# Reading a Two-Helix Binder Against a CLASP N-Terminal Domain

The target is a CLASP N-terminal domain-containing protein from an unclassified *Rhodotorula*, and may be one domain of a longer chain. CLASP proteins are best known for regulating microtubules. The binder is a minibinder of 72 residues.

Target sequence: MAVGPTLAVTATGVALADRPLDAILFDMRSKSEEIRLRAAHELSNYVLASSRTLSAEAFNKAYSEIHARCFALVNSSDLQDKLAGITAIDKLVDVLGNDMSRAIRLAASVQRAFPCPDPLVMTMAAKVFGKSPLF

Starting design: MEIEELRNKLASQWSKRFKPKEKFADALESGDIELAKKLYEEIKKNKSGKTSEFKKNLKKYIELIREKKKKQ

In silico complex, binder last:
Amino acid sequence: MAVGPTLAVTATGVALADRPLDAILFDMRSKSEEIRLRAAHELSNYVLASSRTLSAEAFNKAYSEIHARCFALVNSSDLQDKLAGITAIDKLVDVLGNDMSRAIRLAASVQRAFPCPDPLVMTMAAKVFGKSPLF
Amino acid sequence: MEIEELRNKLASQWSKRFKPKEKFADALESGDIELAKKLYEEIKKNKSGKTSEFKKNLKKYIELIREKKKKQ
Repeated sequence: MAVGPTLAVTATGVALADRPLDAILFDMRSKSEEIRLRAAHELSNYVLASSRTLSAEAFNKAYSEIHARCFALVNSSDLQDKLAGITAIDKLVDVLGNDMSRAIRLAASVQRAFPCPDPLVMTMAAKVFGKSPLF
Repeated sequence: MEIEELRNKLASQWSKRFKPKEKFADALESGDIELAKKLYEEIKKNKSGKTSEFKKNLKKYIELIREKKKKQ
């Protein structure tokens, strides 16, 4: 079963999220900061669109899958994957800030990257820690 | 303080600070409102200057690994 919205016909209407989750997460791993940040923004829009179109139950399952994929990136031995995962989590915390338990879980999942000898990864981890609830 | 020593200190500080927050999230997800309230108040009371020290150490760690990377 597909998780994200499907591509729409572009004649008069435009789908809110045009790209599938796999394509967005692939770009999150780019060596280009601009591509990574654009993809991170697309991910937050993807989650918002899903929350608006799915039932609460369906969204909860879709969100759990998205979080698990981001967590897998944080756990990776590859620094680009870690950066992708932490950047994605940073955007998810912004999108889900009113859901305190989800925001706490997102920030907790960054713990697997912490501490890391790469300063960019640790700068992003510090950003997520600083915006998490009750930090 | 050397980079590795600071790394170990940060790992310890993080663990001690984050475990109560995860227990609070557990309580919220299970619907245990009374436990959640208790944990929330305990986390609030223990928030004082410890956060400042953790942030200071983290900033120092990031600066030290940046400097080491530039030398390489």

Every structure and every outcome here comes from computation; nothing has been measured at the bench. "Scores above" and "scores below" therefore compare predicted binding.

How does the starting design sit? Two binder helices lie across a largely nonpolar surface of the target. On helix 1, W14 packs against the target's Q111, F114, F129 and F135, while F18 covers I104, A107 and A108. Further along, D26 and E29 form salt bridges with the target's R105. On helix 2, F54 and L58 meet F114, Y61 and I62 reach C116 and M122, and K69 pairs with D118. The surface is mostly greasy, with charged and polar spots at its edges.

Each mutant below is compared with the parent sequence, the best design so far.

## The alanine face and its surroundings

What happens if helix 1 takes A11→H and E22→F while helix 2 takes L58→K? The mutant scores below the parent sequence, which stays in place. In the parent, A11 only grazes the target's F114 and P115, E22 packs on A108, and L58 packs on F114 and A126. The model finds no reliable placement for the mutant, so its new contacts cannot be read. One plausible factor is L58→K, which puts a charge where a nonpolar side chain met nonpolar neighbors.

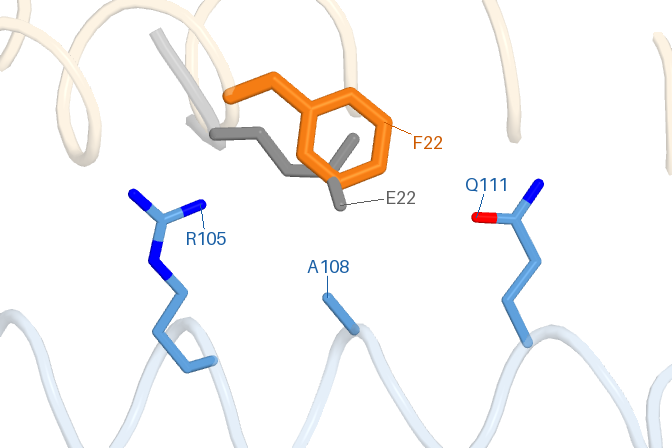
E22→F on the binder, laid onto the earlier pose, with the old side chain gray, the new one orange, and the target's R105, A108 and Q111 blue. Only one of the repeated predictions is pictured each time, with dashes for its possible hydrogen bonds; the description keeps to bonds found in a majority of the models.

Suppose instead that helix 1 takes F18→M and K21→Q, and helix 2 takes L58→V. This mutant scores far above the parent and replaces it. M18 keeps the target's A107 and A108 but gives up I104. K21 had bonded to the backbone of L134; Q21 packs on I104 and P133 and hydrogen-bonds to S132. V58 moves from F114 and A126 to M122. Glutamine, polar but uncharged, may suit a spot that is part greasy and part polar, though the three changes cannot be separated.

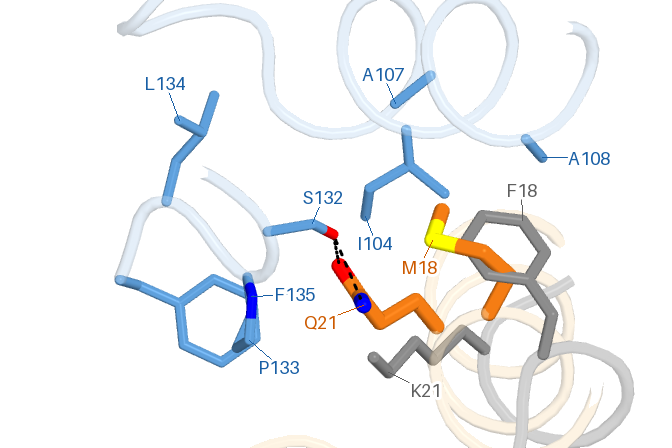
F18→M and K21→Q on the binder, with the target's I104, A107, A108, S132, P133, L134 and F135.

## The F135 end and the R105 edge

Can a large aromatic replace a lysine near the target's F135? Q13→R on helix 1 comes together with K47→W on helix 2, and the mutant scores far below the parent, which is kept. Q13 barely reached F129, and R13 finds no lasting contact. K47 had hydrogen-bonded to the backbone of F135; W47 packs on F129 instead. Losing that polar link may cost more than the new aromatic contact returns.

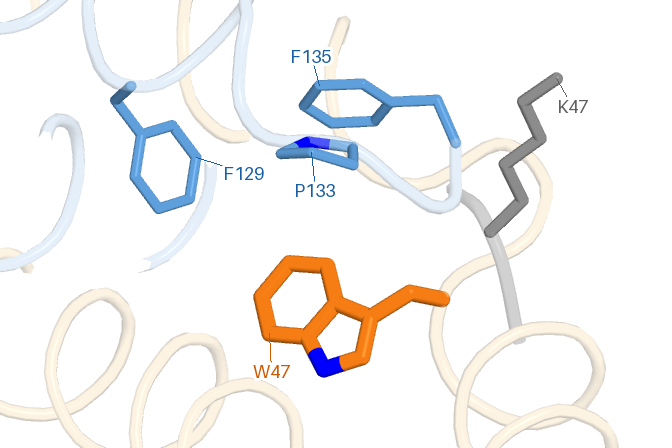
K47→W on the binder, with the target's F129, P133 and F135.

What if two helix 1 positions become tyrosine, Q21→Y and A25→Y? The result scores far below the parent, so neither change is carried forward. Q21 had touched I104 and P133 and bonded to S132, while A25 packed on S101 and I104. With both tyrosines the predicted complex has no dependable arrangement. Tyrosine is much larger than alanine, so crowding at 25 is a reasonable suspicion.

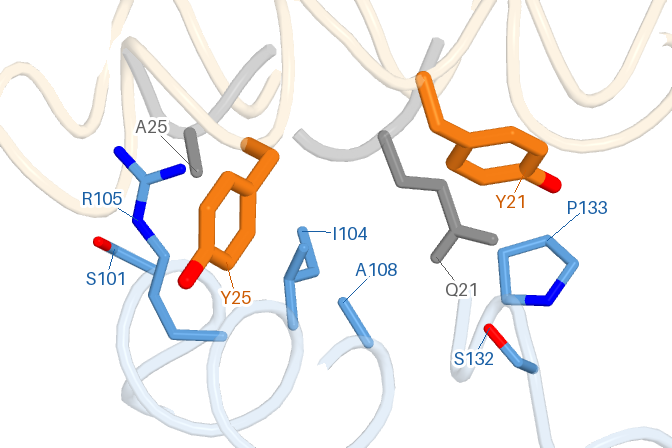
Q21→Y and A25→Y on the binder, laid onto the earlier pose, with the target's S101, I104, R105, A108, S132 and P133.

Next, consider E29→K on helix 1 with K47→E and F54→A on helix 2. How does this triple mutant fare? It scores far below the parent, which remains. E29 had held the target's S101 and R105, K47 the backbone of F135, and F54 had packed on F114, A126 and F129. The mutant's docking is too uncertain to show what replaces them. K29 would bring a positive charge toward the positive R105, a likely source of repulsion, but the other two changes may matter as much.

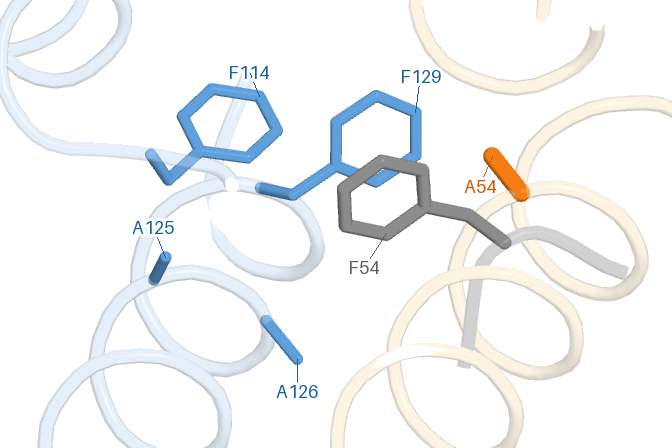
F54→A on the binder, laid onto the earlier pose, with the target's F114, A125, A126 and F129.

## The aromatic pocket and helix 2

Would helix 1 tolerate W14→I beside M18→R? The mutant scores far below the parent, and the parent holds. I14 keeps the target's Q111, F114 and F129 but loses V110, A125 and V128. R18 still packs on A108, drops A107, and reaches Q111 and F129. A positive charge probably fits this alanine-lined surface less well than methionine, although the change at 14 could share the blame.

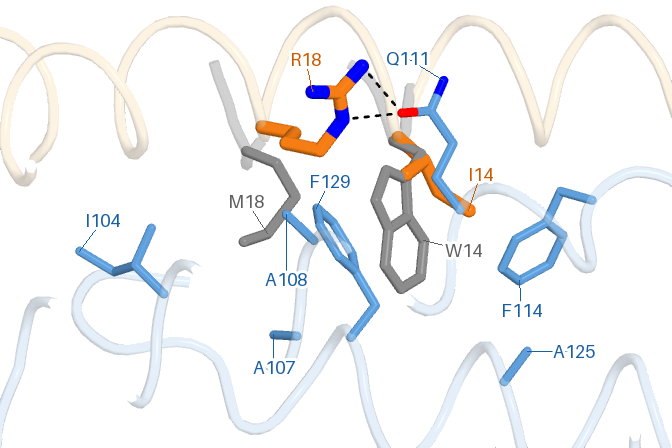
W14→I and M18→R on the binder, with the target's I104, A107, A108, Q111, F114, A125 and F129.

How much do three helix 2 side chains matter when trimmed together, as Y40→A, Y61→A and I62→T? The mutant scores far below the parent, which is retained. Y40 had packed on F135, Y61 on P115 and M122, and I62 on P119 and M122. Their replacements only skim L134, M122 and T123, respectively. The likely cost is lost nonpolar packing, shared among the three in unknown proportion.

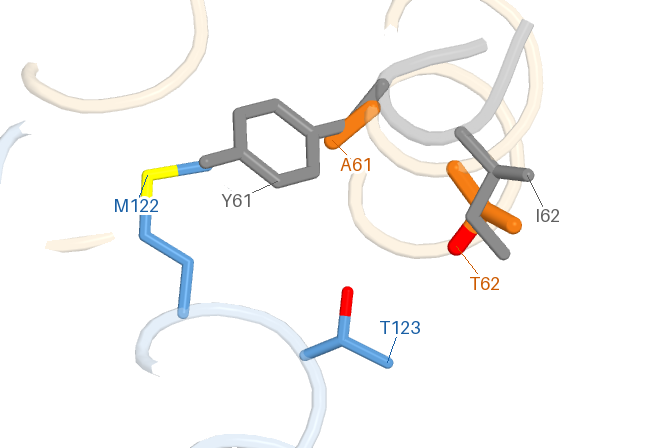
Y61→A and I62→T on the binder, the old binder laid onto the new pose, with the target's M122 and T123.

Now try L10→V on helix 1 with F54→W and R66→I on helix 2. Does more greasy surface help? This one scores below the parent, so the parent stands. V10 still packs on the target's F114. W54 keeps A126 and F129 but exchanges F114 for F135, and I66 packs on P119, which R66 merely brushed. These contacts look respectable and do not explain the drop.

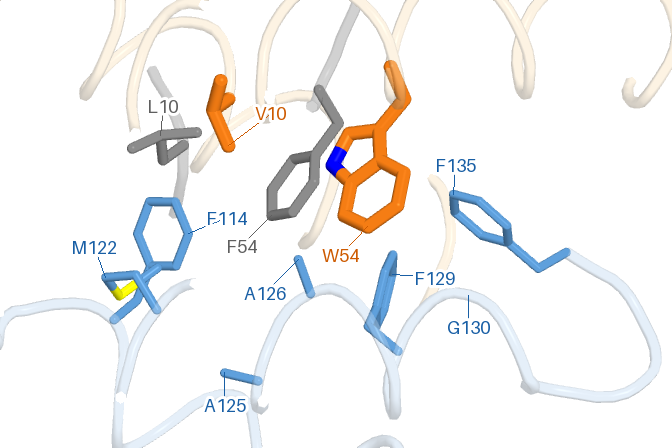
L10→V and F54→W on the binder, with the target's F114, M122, A125, A126, F129, G130 and F135.

## Around F129 and F114

What if one helix 1 position loses its charge and another gains one, through R17→I and Q21→E? The mutant scores far below the parent, and neither change is kept. R17 had hydrogen-bonded to the backbone of F129 and S132; I17 packs on F135. E21 keeps its bond to S132, adds one to the backbone of F135, and packs on L134 in place of I104 and P133. With contacts both lost and gained, the size of the fall remains unexplained.

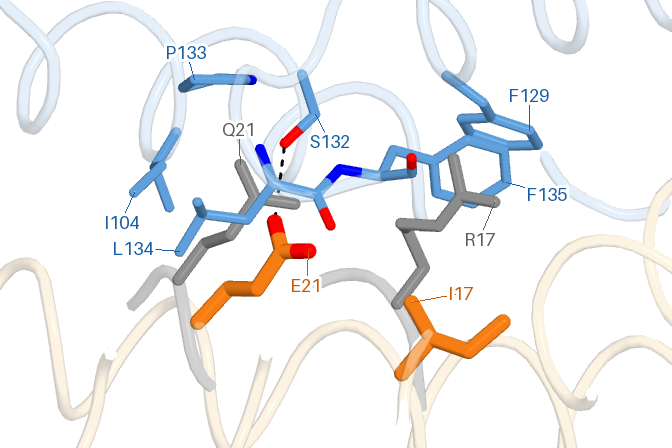
R17→I and Q21→E on the binder, with the target's I104, F129, S132, P133, L134 and F135.

Can helix 1 do without its tryptophan? R7→G and W14→A are made together, and the mutant scores above the parent, becoming the new parent. G7 hardly touches P115, where R7 had packed. A14 keeps the target's Q111, F114 and F129 while losing V110, A125 and V128. Nearby, A11 now packs on F114 and M18 regains I104. A smaller residue at 14 may let its neighbors settle closer, but the gain cannot be assigned to either change.

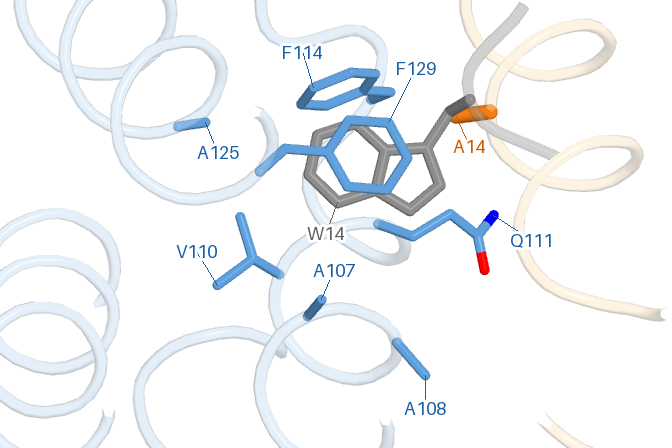
W14→A on the binder, with the target's A107, A108, V110, Q111, F114, A125 and F129.

## Back to S101 and R105

What do S15→D and L28→Y do on helix 1? The mutant scores below the parent, which is unchanged. Both D15 and the old S15 only brush the target's Q111. L28 had lightly touched M100 and S101; Y28 touches only S101, just as lightly. Such small differences give no clear reason for the result.

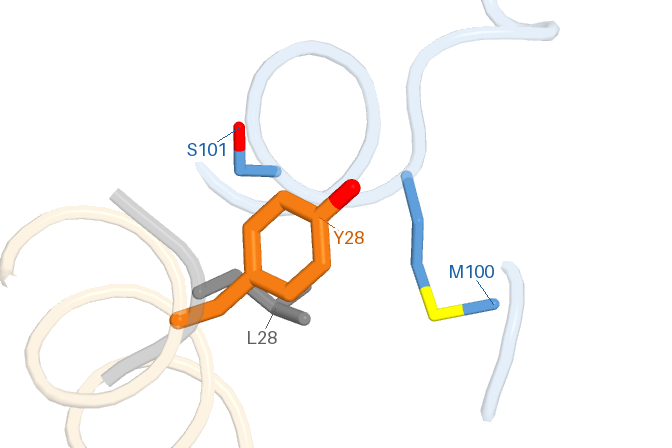
L28→Y on the binder, with the target's M100 and S101.

What if the two acids facing R105 are neutralized, with D26→N and E29→M? The mutant scores far below the parent, and the acids stay. N26 still hydrogen-bonds to R105, but D26's salt bridge is gone. M29 packs on S101 yet loses E29's hydrogen bond there and its salt bridge with R105. Removing negative charge opposite a positive residue is the likeliest cause, with the two positions untested separately.

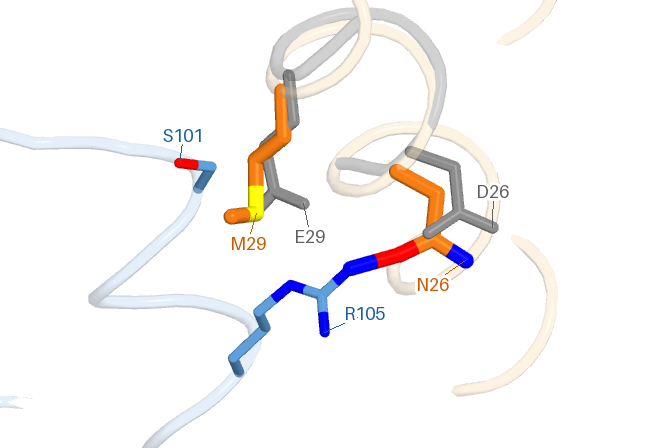
D26→N and E29→M on the binder, with the target's S101 and R105.

## The F129 and F135 side

Does the sign of the charge matter at R17→K on helix 1 and K55→E on helix 2? The mutant scores level with the parent, which is not replaced. K17 packs on the target's F129 and F135 as R17 did, and E55 packs on F135 as K55 did. Unchanged contacts fit an unchanged score, though two small effects could also cancel.

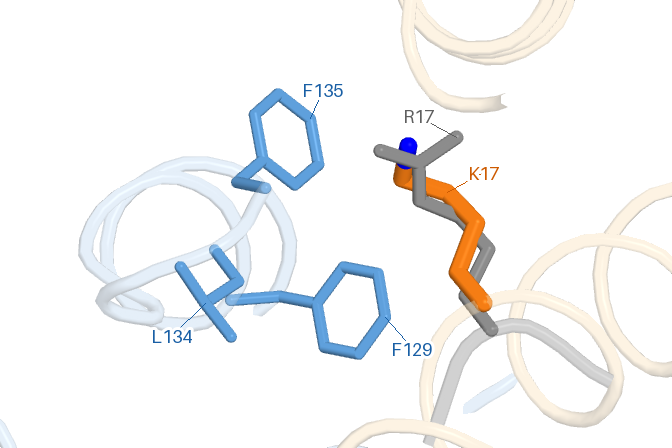
R17→K on the binder, with the target's F129, L134 and F135.

What about removing the charge at 17, with R17→I, while helix 2 takes I62→V? This mutant scores above the parent and takes its place. I17 packs on the same F129 and F135 as R17. V62 keeps M122 and exchanges T123 for P119. A nonpolar side chain may suit the two phenylalanines better than a charged one, but V62 could also contribute.

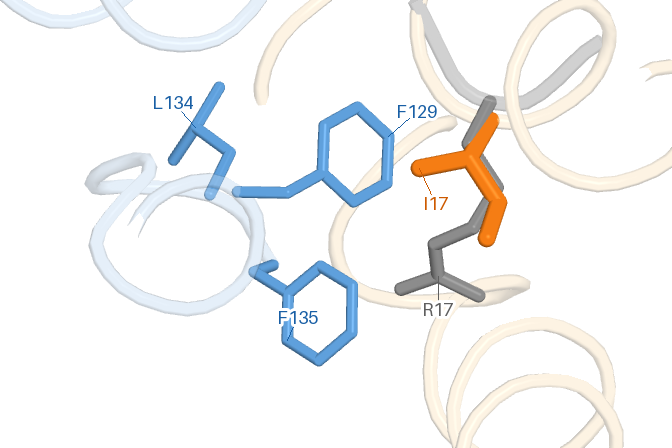
R17→I on the binder, with the target's F129, L134 and F135.

## Fine fit on both helices

How tight is the fit at A14→G on helix 1 and I43→L and V62→Y on helix 2? The mutant scores far below the parent, so all three are dropped. G14 loses its packing on the target's F114 and only grazes F129. L43 still packs on L134. Y62 keeps P119 but loses M122. Elsewhere, E29's bond to S101 and K47's to the backbone of F135 disappear. Tyrosine's larger, more polar side chain may fit poorly at 62, but no single change can be blamed.

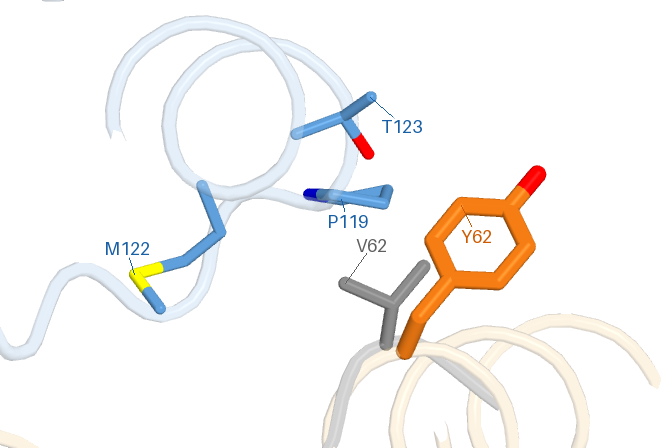
V62→Y on the binder, with the target's P119, M122 and T123.

Finally, can helix 1 trade a charge for more bulk, with E22→A and A25→L? The mutant scores below the parent, which survives. A22 loses E22's packing on the target's A108. L25 keeps S101 and I104 and adds R105, but Q21 loses I104 and S132, and D26 loses its salt bridge with R105. The larger leucine may disturb those neighbors.

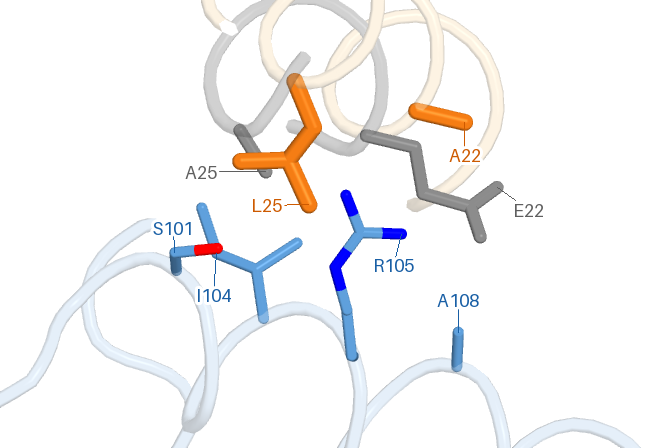
E22→A and A25→L on the binder, with the target's S101, I104, R105 and A108.

## The design that remains

The best design is therefore the parent sequence that took R17→I and I62→V. It scores far above the starting design, and its predicted interface is confident.

Final design: MEIEELGNKLASQASKIMKPQEKFADALESGDIELAKKLYEEIKKNKSGKTSEFKKNVKKYVELIREKKKKQ

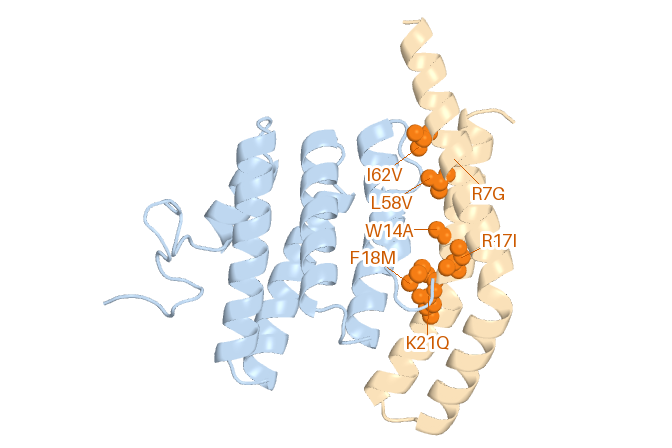
The whole final complex, with the target pale blue, the binder pale orange, and the side chains that differ from the start shown as orange spheres.

## What this target wants from a binder

The predictions favor a compact, nonpolar helix 1 face. Alanine at 14 sits against F114 and F129, and methionine at 18 covers I104, A107 and A108. Isoleucine at 17 can serve F129 and F135, although it fared badly when paired with Q21→E. At 21, glutamine looks best, bonding to S132; lysine, tyrosine and glutamate all appeared in lower-scoring designs. Position 25 seems to want something small.

At the edge, D26 and E29 should stay acidic to face R105. Every mutant that altered E29 fell far below its parent, always alongside another change.

On helix 2, the predictions favor keeping K47 for the backbone of F135, F54 for the phenylalanines, and Y40 and Y61 for the nonpolar surface. Valine works at 58 and 62, near A126, P119 and M122. K55 seems more tolerant.

Avoid charge on the alanine face, a positive residue opposite R105, and bulk at 25. Treat these as leanings: nearly every lesson comes from changes made together, and good-looking contacts did not always bring a better predicted score.